Engineer: One leucine on the target meets both the first and second helices of our minibinder. The target is an ImmA/IrrE family metallo-endopeptidase from Labedella.

Target sequence: MGARVDTRRQNDDRSDRSDRPGISGPTEHDHQPHDDRRDVGGGHVPVDPRDRAIHELIRRLGVRVEYRTDLPPGRLGAYLDDSRRILVRAGLSAPLERETLHHEYVHARYRDRGTGAAAERRAERECARMLIDDEAYAAAERAGLSPLGIARQLDVPLAVVAVFHREILAGRLPDPRLRHRVGQTS

Starting binder: KLSQDEIAKQLIEQVTHLMSKSFSGGDYIVYLLKELIKIMGKYDFSDNKEPEEVKKAAEEYIKKHS

Structure prediction before any mutation:
Amino acid sequence: MGARVDTRRQNDDRSDRSDRPGISGPTEHDHQPHDDRRDVGGGHVPVDPRDRAIHELIRRLGVRVEYRTDLPPGRLGAYLDDSRRILVRAGLSAPLERETLHHEYVHARYRDRGTGAAAERRAERECARMLIDDEAYAAAERAGLSPLGIARQLDVPLAVVAVFHREILAGRLPDPRLRHRVGQTS
Amino acid sequence: KLSQDEIAKQLIEQVTHLMSKSFSGGDYIVYLLKELIKIMGKYDFSDNKEPEEVKKAAEEYIKKHS
């Protein structure tokens, strides 16, 4: 149960709006919202801004996120258009959860139903586009990072880098003009 | 500091996830899988058989897409 032990239960839709329990005020003044509630035993892991942003985007679509332990083997997430819910496998590493949220968000934006191959490729492509900043990718390539080094630096799964790279080669994303620099192999 | 079990879990997730993507240019995935297999070979996961099972699946993927 990786980053969210408390996902087992959320209890109440009859939130009485006496108050959103939001943190009022100085929490960001805490000099970092590296909030340790999901602390893994003394290490501090900074919260990635993309994680907060994707949850806000999902909420703006009117879609709810549920963390599940009962997804079929190998399935990291799902989008259920009939009930407007995104399911995410509990316990994923942070980069993998990040990708899963963005991938299912793309399905939610398009109101996808079922798992057609074209819709899946679109979700893969747009997820990679959302997660990888063009300038950051180009800088990492220029610095000579391997694909694994790029994934680590951009804090995304290696598969996201692979999709981004393929979409550049296919001409669907801007080309950083580095694909013909074969002479440098470090 | 990651334990051997955490390293195994992370490597298994990366390998499995790469193989799940719908790519038309499989040469790049094959290259990346080979790199991950090399990394997996640097560890002894003695009690845990899952990394070896995933490595075999990756080798089959590589053979099929090479």

What surrounds that leucine?

Analyst: Target L158 lies in a nonpolar patch with P147, A159, A162 and V163, near the acidic E99 and E124. Every structure here is modeled, so each effect on binding is a prediction, not a measurement. Substitutions are always in the binder, and each candidate is compared with the parent sequence, the best design so far.

Engineer: If you tried F23L+L36K, what outcome for binding would you anticipate?

Analyst: A large predicted decline. In the parent, loop residue F23 rests on target A162, V163 and R166, and L36 in helix 2 covers target L158. The candidate has no reliable pose. A charge beside L158 may be costly, but the substitutions aren't tested separately.

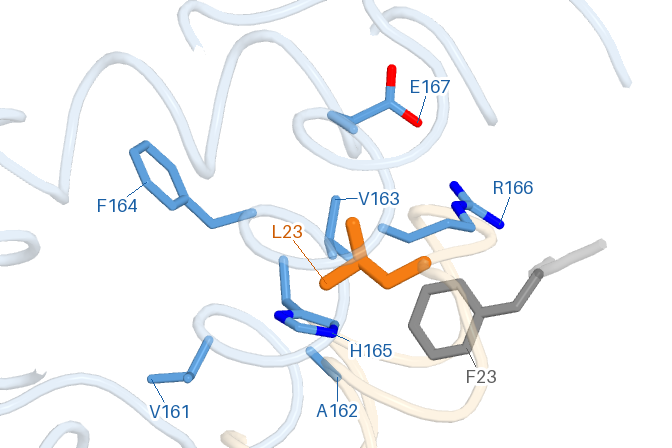
F23L on the parent's pose near target A162, V163 and R166, with the old side chain gray, the new orange and target residues blue. The close-ups each come from a single predicted structure, whose polar contacts are dashed; the discussion ignores those that don't recur across predictions.

Engineer: Is H17W+K21N+Y28N something I'd regret ordering?

Analyst: Probably; predicted binding gets much worse. Binder H17, in helix 1, hydrogen-bonds to target E99, loop residue K21 forms a salt bridge with it, and Y28, in helix 2, lies against target P147, A162 and H165. Disturbing all these together may explain why no dependable pose emerges.

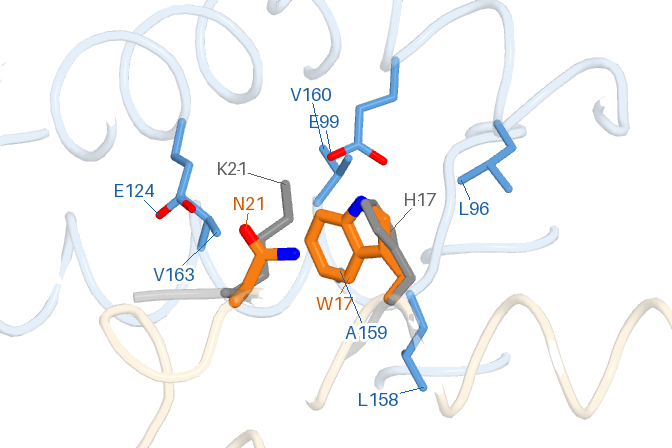
H17W and K21N on the parent's pose, near target L96, E99 and E124.

Engineer: Should E13D+F23W+L36I bind worse than the parent sequence?

Analyst: Yes, it is predicted to. The binder shifts: D13 in helix 1 loses target L96, W23 leaves its patch and only grazes target A117 and R121, and I36 hardly reaches target L158. Binder Q14 also loses its hydrogen bond to the L158 backbone. Tryptophan may be too bulky here, though it isn't isolated.

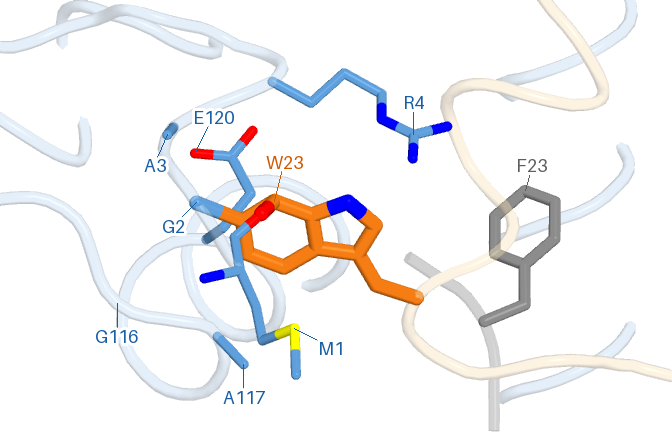
F23W near target A117 and E120, with the old binder laid onto the new pose.

Engineer: Would you expect Y28L to destabilise the complex?

Analyst: Yes, it is likely destabilised. Leucine keeps target A162 but loses P147 and H165, while binder H17 picks up target L76 in the shifted pose. The tyrosine ring presumably spans a surface that leucine cannot cover.

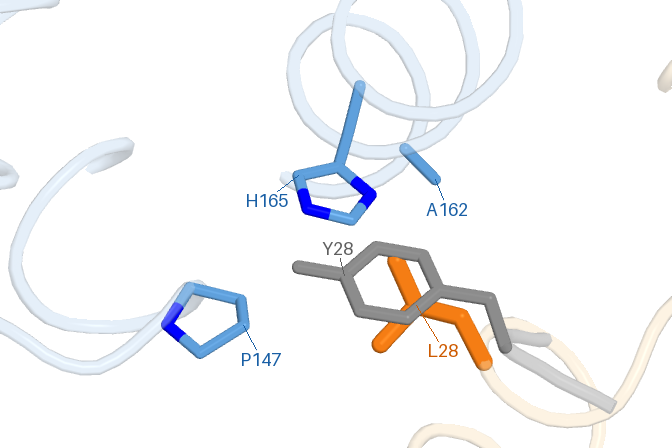
Y28L beside target P147, A162 and H165.

Engineer: Is L18A+K21G+L36E a stronger or weaker binder than the parent?

Analyst: Much weaker, by prediction. Binder L18, in helix 1, and L36 normally flank target L158. The candidate shrinks one, makes the other acidic and removes the lysine that pairs with target E99. No convincing pose remains, and any of these could contribute.

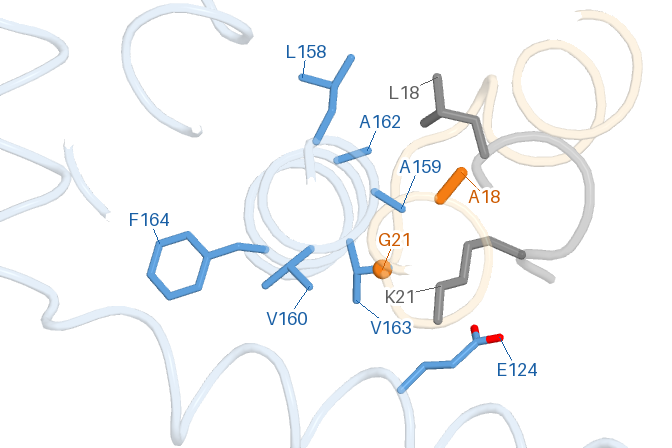
K21G and L18A on the parent's pose, near target E124, L158 and A159.

Engineer: Consider L32A. Does it raise, lower or preserve binding?

Analyst: It lowers predicted binding. From helix 2, L32 reaches target P147, L158 and A162; alanine touches only L158. The binder resettles, with F23 gaining target R121 and E124 and Y28 gaining target V161, apparently without making up for the lost nonpolar bulk.

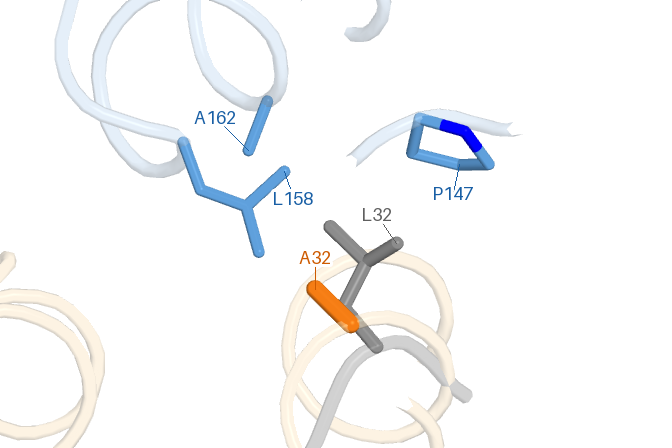
L32A beside target P147, L158 and A162.

Engineer: What would you anticipate from L32R?

Analyst: A large drop in predicted binding, with no trustworthy pose. Arginine puts a charge where leucine sits among nonpolar target side chains. Together with alanine, it suggests this position needs both size and hydrophobicity.

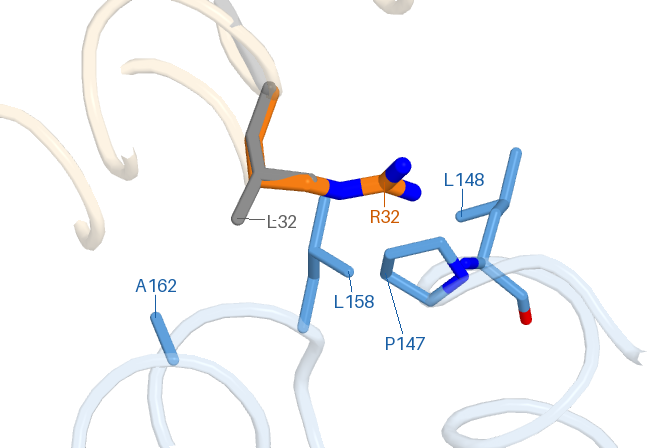
L32R on the parent's pose, near target P147, L148, L158 and A162.

Engineer: Would I regret ordering S22D+Y28W?

Analyst: Probably; modeled binding gets worse. Binder S22, in the loop, hydrogen-bonds through its backbone to target E124, so aspartate would bring like charges together. Tryptophan may also fit the tyrosine's space poorly. With the pose uncertain, both explanations are guesses.

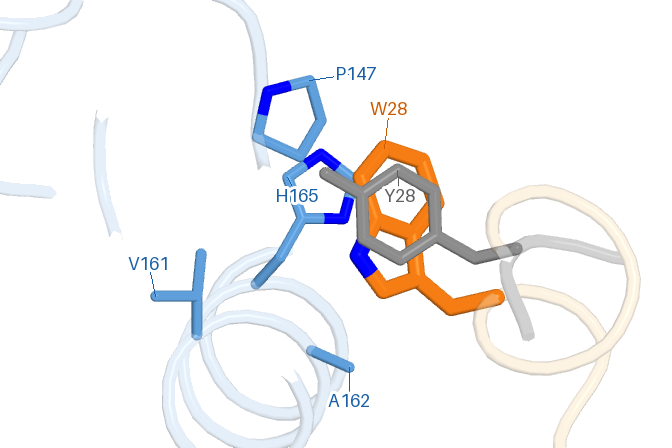
Y28W near target P147, V161, A162 and H165.

Engineer: Should F23N+Y28N bind worse than the parent?

Analyst: Yes, worse in the prediction. Both binder rings touch target A162 and its neighbours, and small polar amides would probably cover that surface poorly. The model finds no firm placement for this candidate.

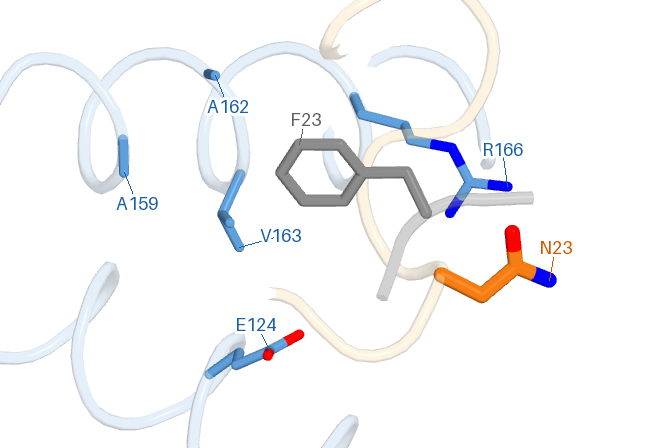
F23N near target A162, V163 and R166.

Engineer: Would L18W+S22A+Y28W destabilise the complex?

Analyst: Yes, likely by a wide margin. Binder L18 fits against target L158 and A159, and large rings there and at 28 could crowd the interface. Alanine could in principle keep the backbone bond at 22, but there is no reliable pose to check.

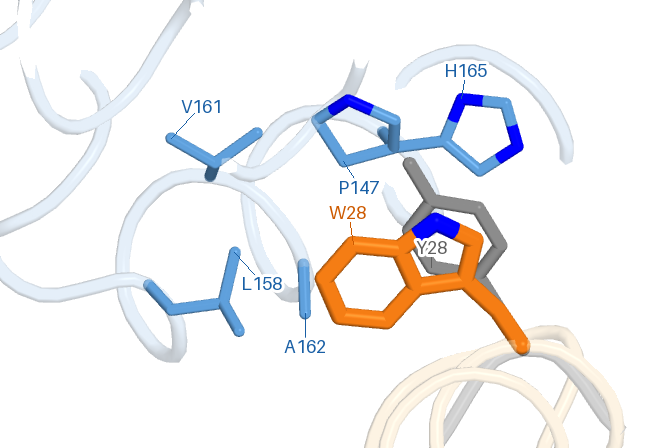
Y28W on the parent's pose, near target P147, A162 and H165.

Engineer: Is S20T+F23V stronger or weaker?

Analyst: Stronger, as predicted, so it becomes the parent sequence. In a shifted pose, V23 keeps target V163 and R166, trades A162 for E167 and adds a backbone hydrogen bond to target E124. T20, in helix 1, loses serine's faint touch on E124. A compact side chain may seat the loop better, though valine isn't tested alone.

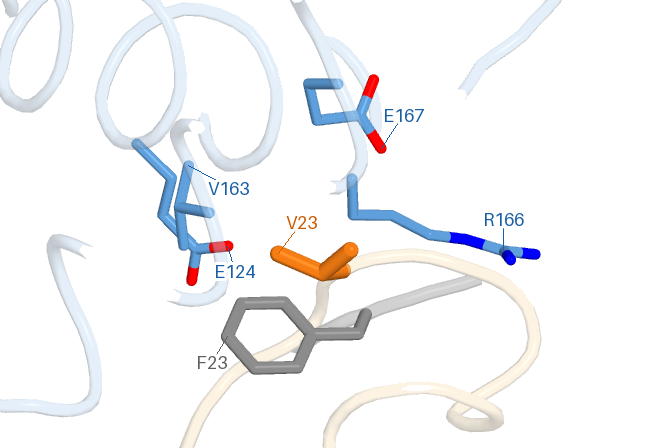
F23V near target E124, V163, R166 and E167, with the old binder laid onto the new pose.

Engineer: Does Q10E+K21R+S22D raise, lower or preserve binding?

Analyst: It preserves predicted binding, and the parent stays. The pose moves, and E10 in helix 1 gains a salt bridge to target R152. R21 keeps the bridge to target E99 but stops resting on E124, while D22 retains only its backbone bond to E124. Gains and losses may cancel.

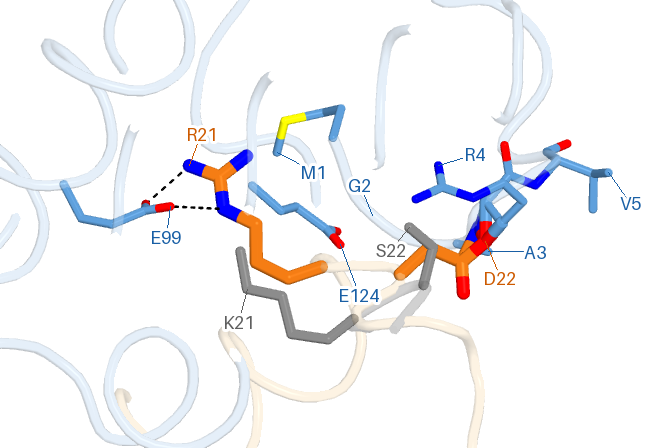
K21R and S22D near target E99 and E124.

Engineer: What outcome would you anticipate for H17Q?

Analyst: A predicted decline. Glutamine still hydrogen-bonds to target E99 and touches L96 and A159, but as the pose shifts it exchanges packing against E99 for target P157. The flat histidine ring may fit better, although such similar contacts don't fully explain the loss.

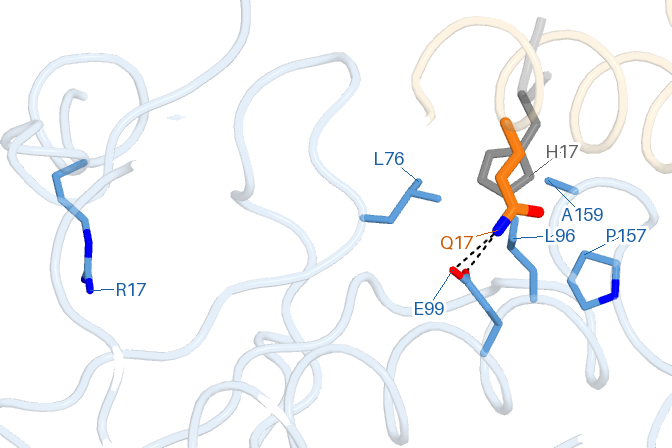
H17Q among target L76, L96, E99, P157 and A159.

Engineer: Is V23Q+Y31F an order I'd regret?

Analyst: Probably; computed binding worsens. The binder moves, and Q23 keeps neither valine's contacts with target V163, R166 and E167 nor its backbone bond to E124. Y31, in helix 2, only brushes target P147, and F31 loses that. Position 23 gives up more, so it is the likelier cause.

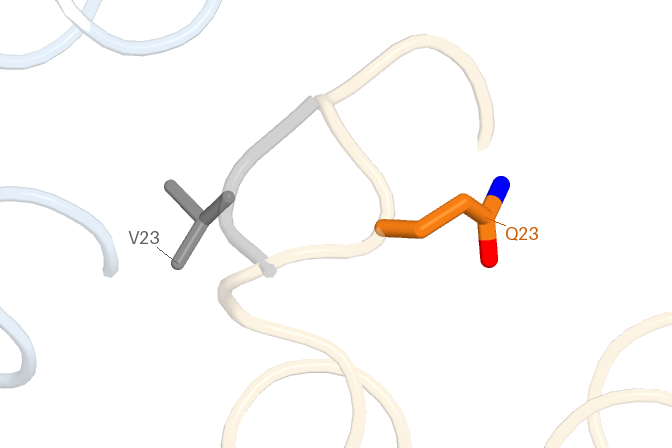
V23Q with the old binder laid onto the new pose, and no target residue close enough to draw.

Engineer: Should Q10Y+Q14N+L32P bind worse than the parent?

Analyst: Yes, far worse by prediction, without a credible pose. Binder Q10 has no stable contact, while Q14, also in helix 1, bonds to the backbone of target L158. Proline replaces the leucine over the nonpolar patch and could distort helix 2, making it my main suspect.

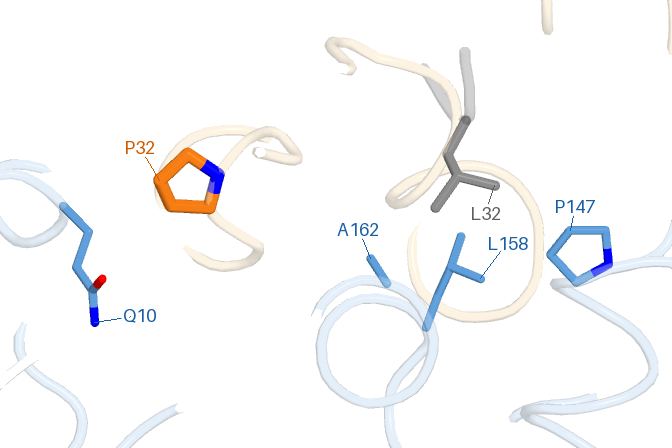
L32P on the parent's pose, near target P147, L158 and A162.

Engineer: Would you expect G26K to destabilise the complex?

Analyst: No, it is likely stabilised, and this candidate becomes the parent sequence. The pose shifts, but neither glycine nor lysine holds a target contact, so contacts don't explain it. Lysine favors helices more than glycine does and might steady helix 2.

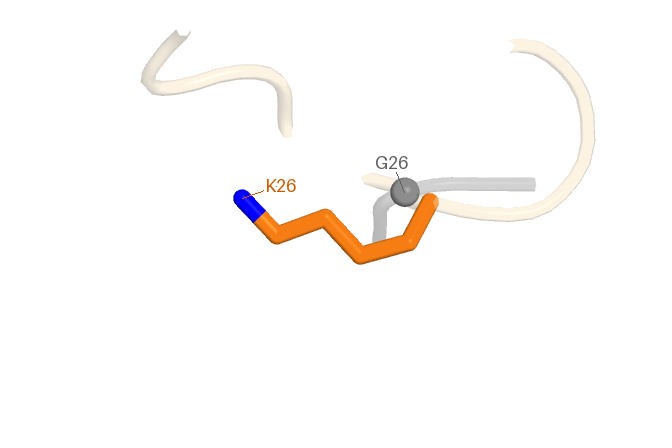
G26K, with no target residue close enough to draw.

Engineer: Is E13D+K21E stronger or weaker than that parent?

Analyst: Predicted to be much weaker. E21 loses the salt bridge to target E99 and sits near the like-charged target E124, a plausible source of repulsion. D13 swaps a hydrogen bond to target S93 for contact with L96. The shifted pose adds some contacts, including binder S22 with target E124, but binder H17 loses target L96 and binder S24 loses its backbone bond to target E167.

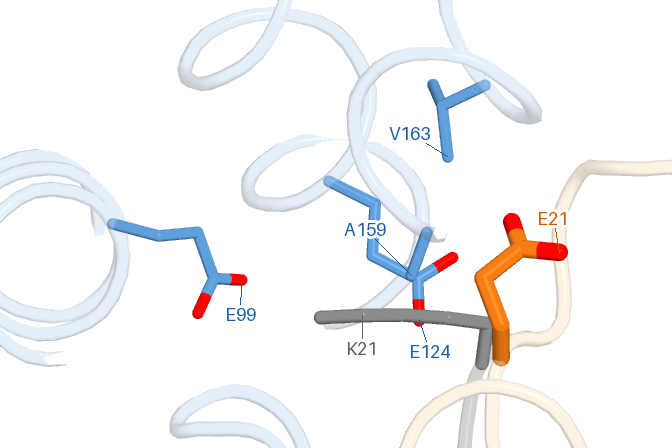
K21E near target E99, E124, A159 and V163.

Engineer: Consider Q14N+S22N+H65Y. Does it raise, lower or preserve binding?

Analyst: It raises predicted binding and is carried forward. N14 keeps the hydrogen bond to the backbone of target L158 and now also nestles against that residue. N22 gives up its backbone bond to target E124, and position 65, in helix 3, stays out of contact. The shift brings binder K9 to target G91 and S93, and binder Q10 to S93, while binder L32 leaves target A162. The shorter amide may draw helix 1 closer, but no single substitution can take the credit.

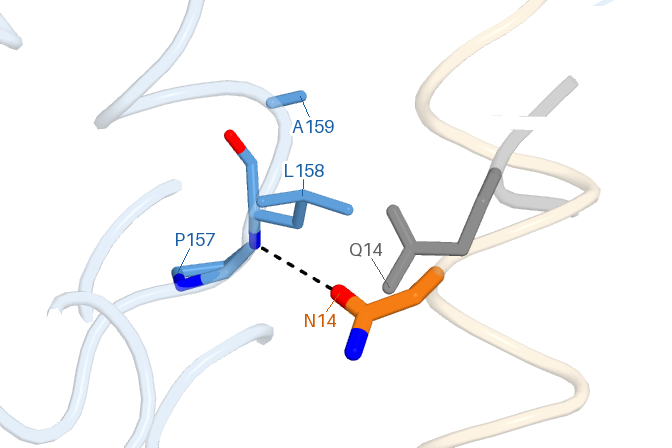
Q14N beside target P157, L158 and A159.

Engineer: Which design is best overall?

Analyst: That one, carrying Q14N+S20T+S22N+F23V+G26K+H65Y. It is predicted to bind far better than the start, with a confidently modeled interface.

Final binder: KLSQDEIAKQLIENVTHLMTKNVSGKDYIVYLLKELIKIMGKYDFSDNKEPEEVKKAAEEYIKKYS

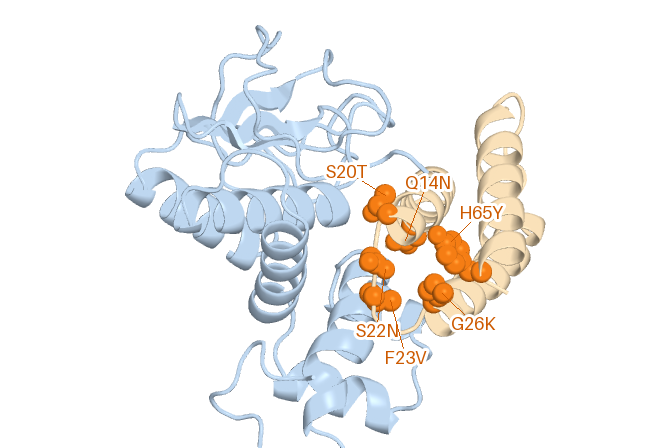
The final complex, with the target pale blue, the binder pale orange and side chains that differ from the start as orange spheres.

Engineer: So what does this target want from a binder?

Analyst: The predictions favor nonpolar cover around target L158, supplied by binder leucines 18, 32 and 36, with the clearest evidence at 32. They favor tyrosine at 28 against target A162 and H165, and a compact valine at 23 against target V163 and R166. For the acidic side, they favor histidine at 17 bonding to target E99, and a positive charge at 21, where the final lysine bridges both E99 and E124.

Around that core, binder N14 bonds to the target L158 backbone, binder E13 to target S93 and binder S24 to target E167, while binder D27 pairs with target R166. Lysine is favored over glycine at 26 despite making no steady contact.

The predictions argue against shrinking or charging position 32 and putting leucine at 28. Less cleanly, since these come in combinations, they disfavor an acid at 21, charges at 36, proline at 32, and tryptophan or polar amides at 23 and 28.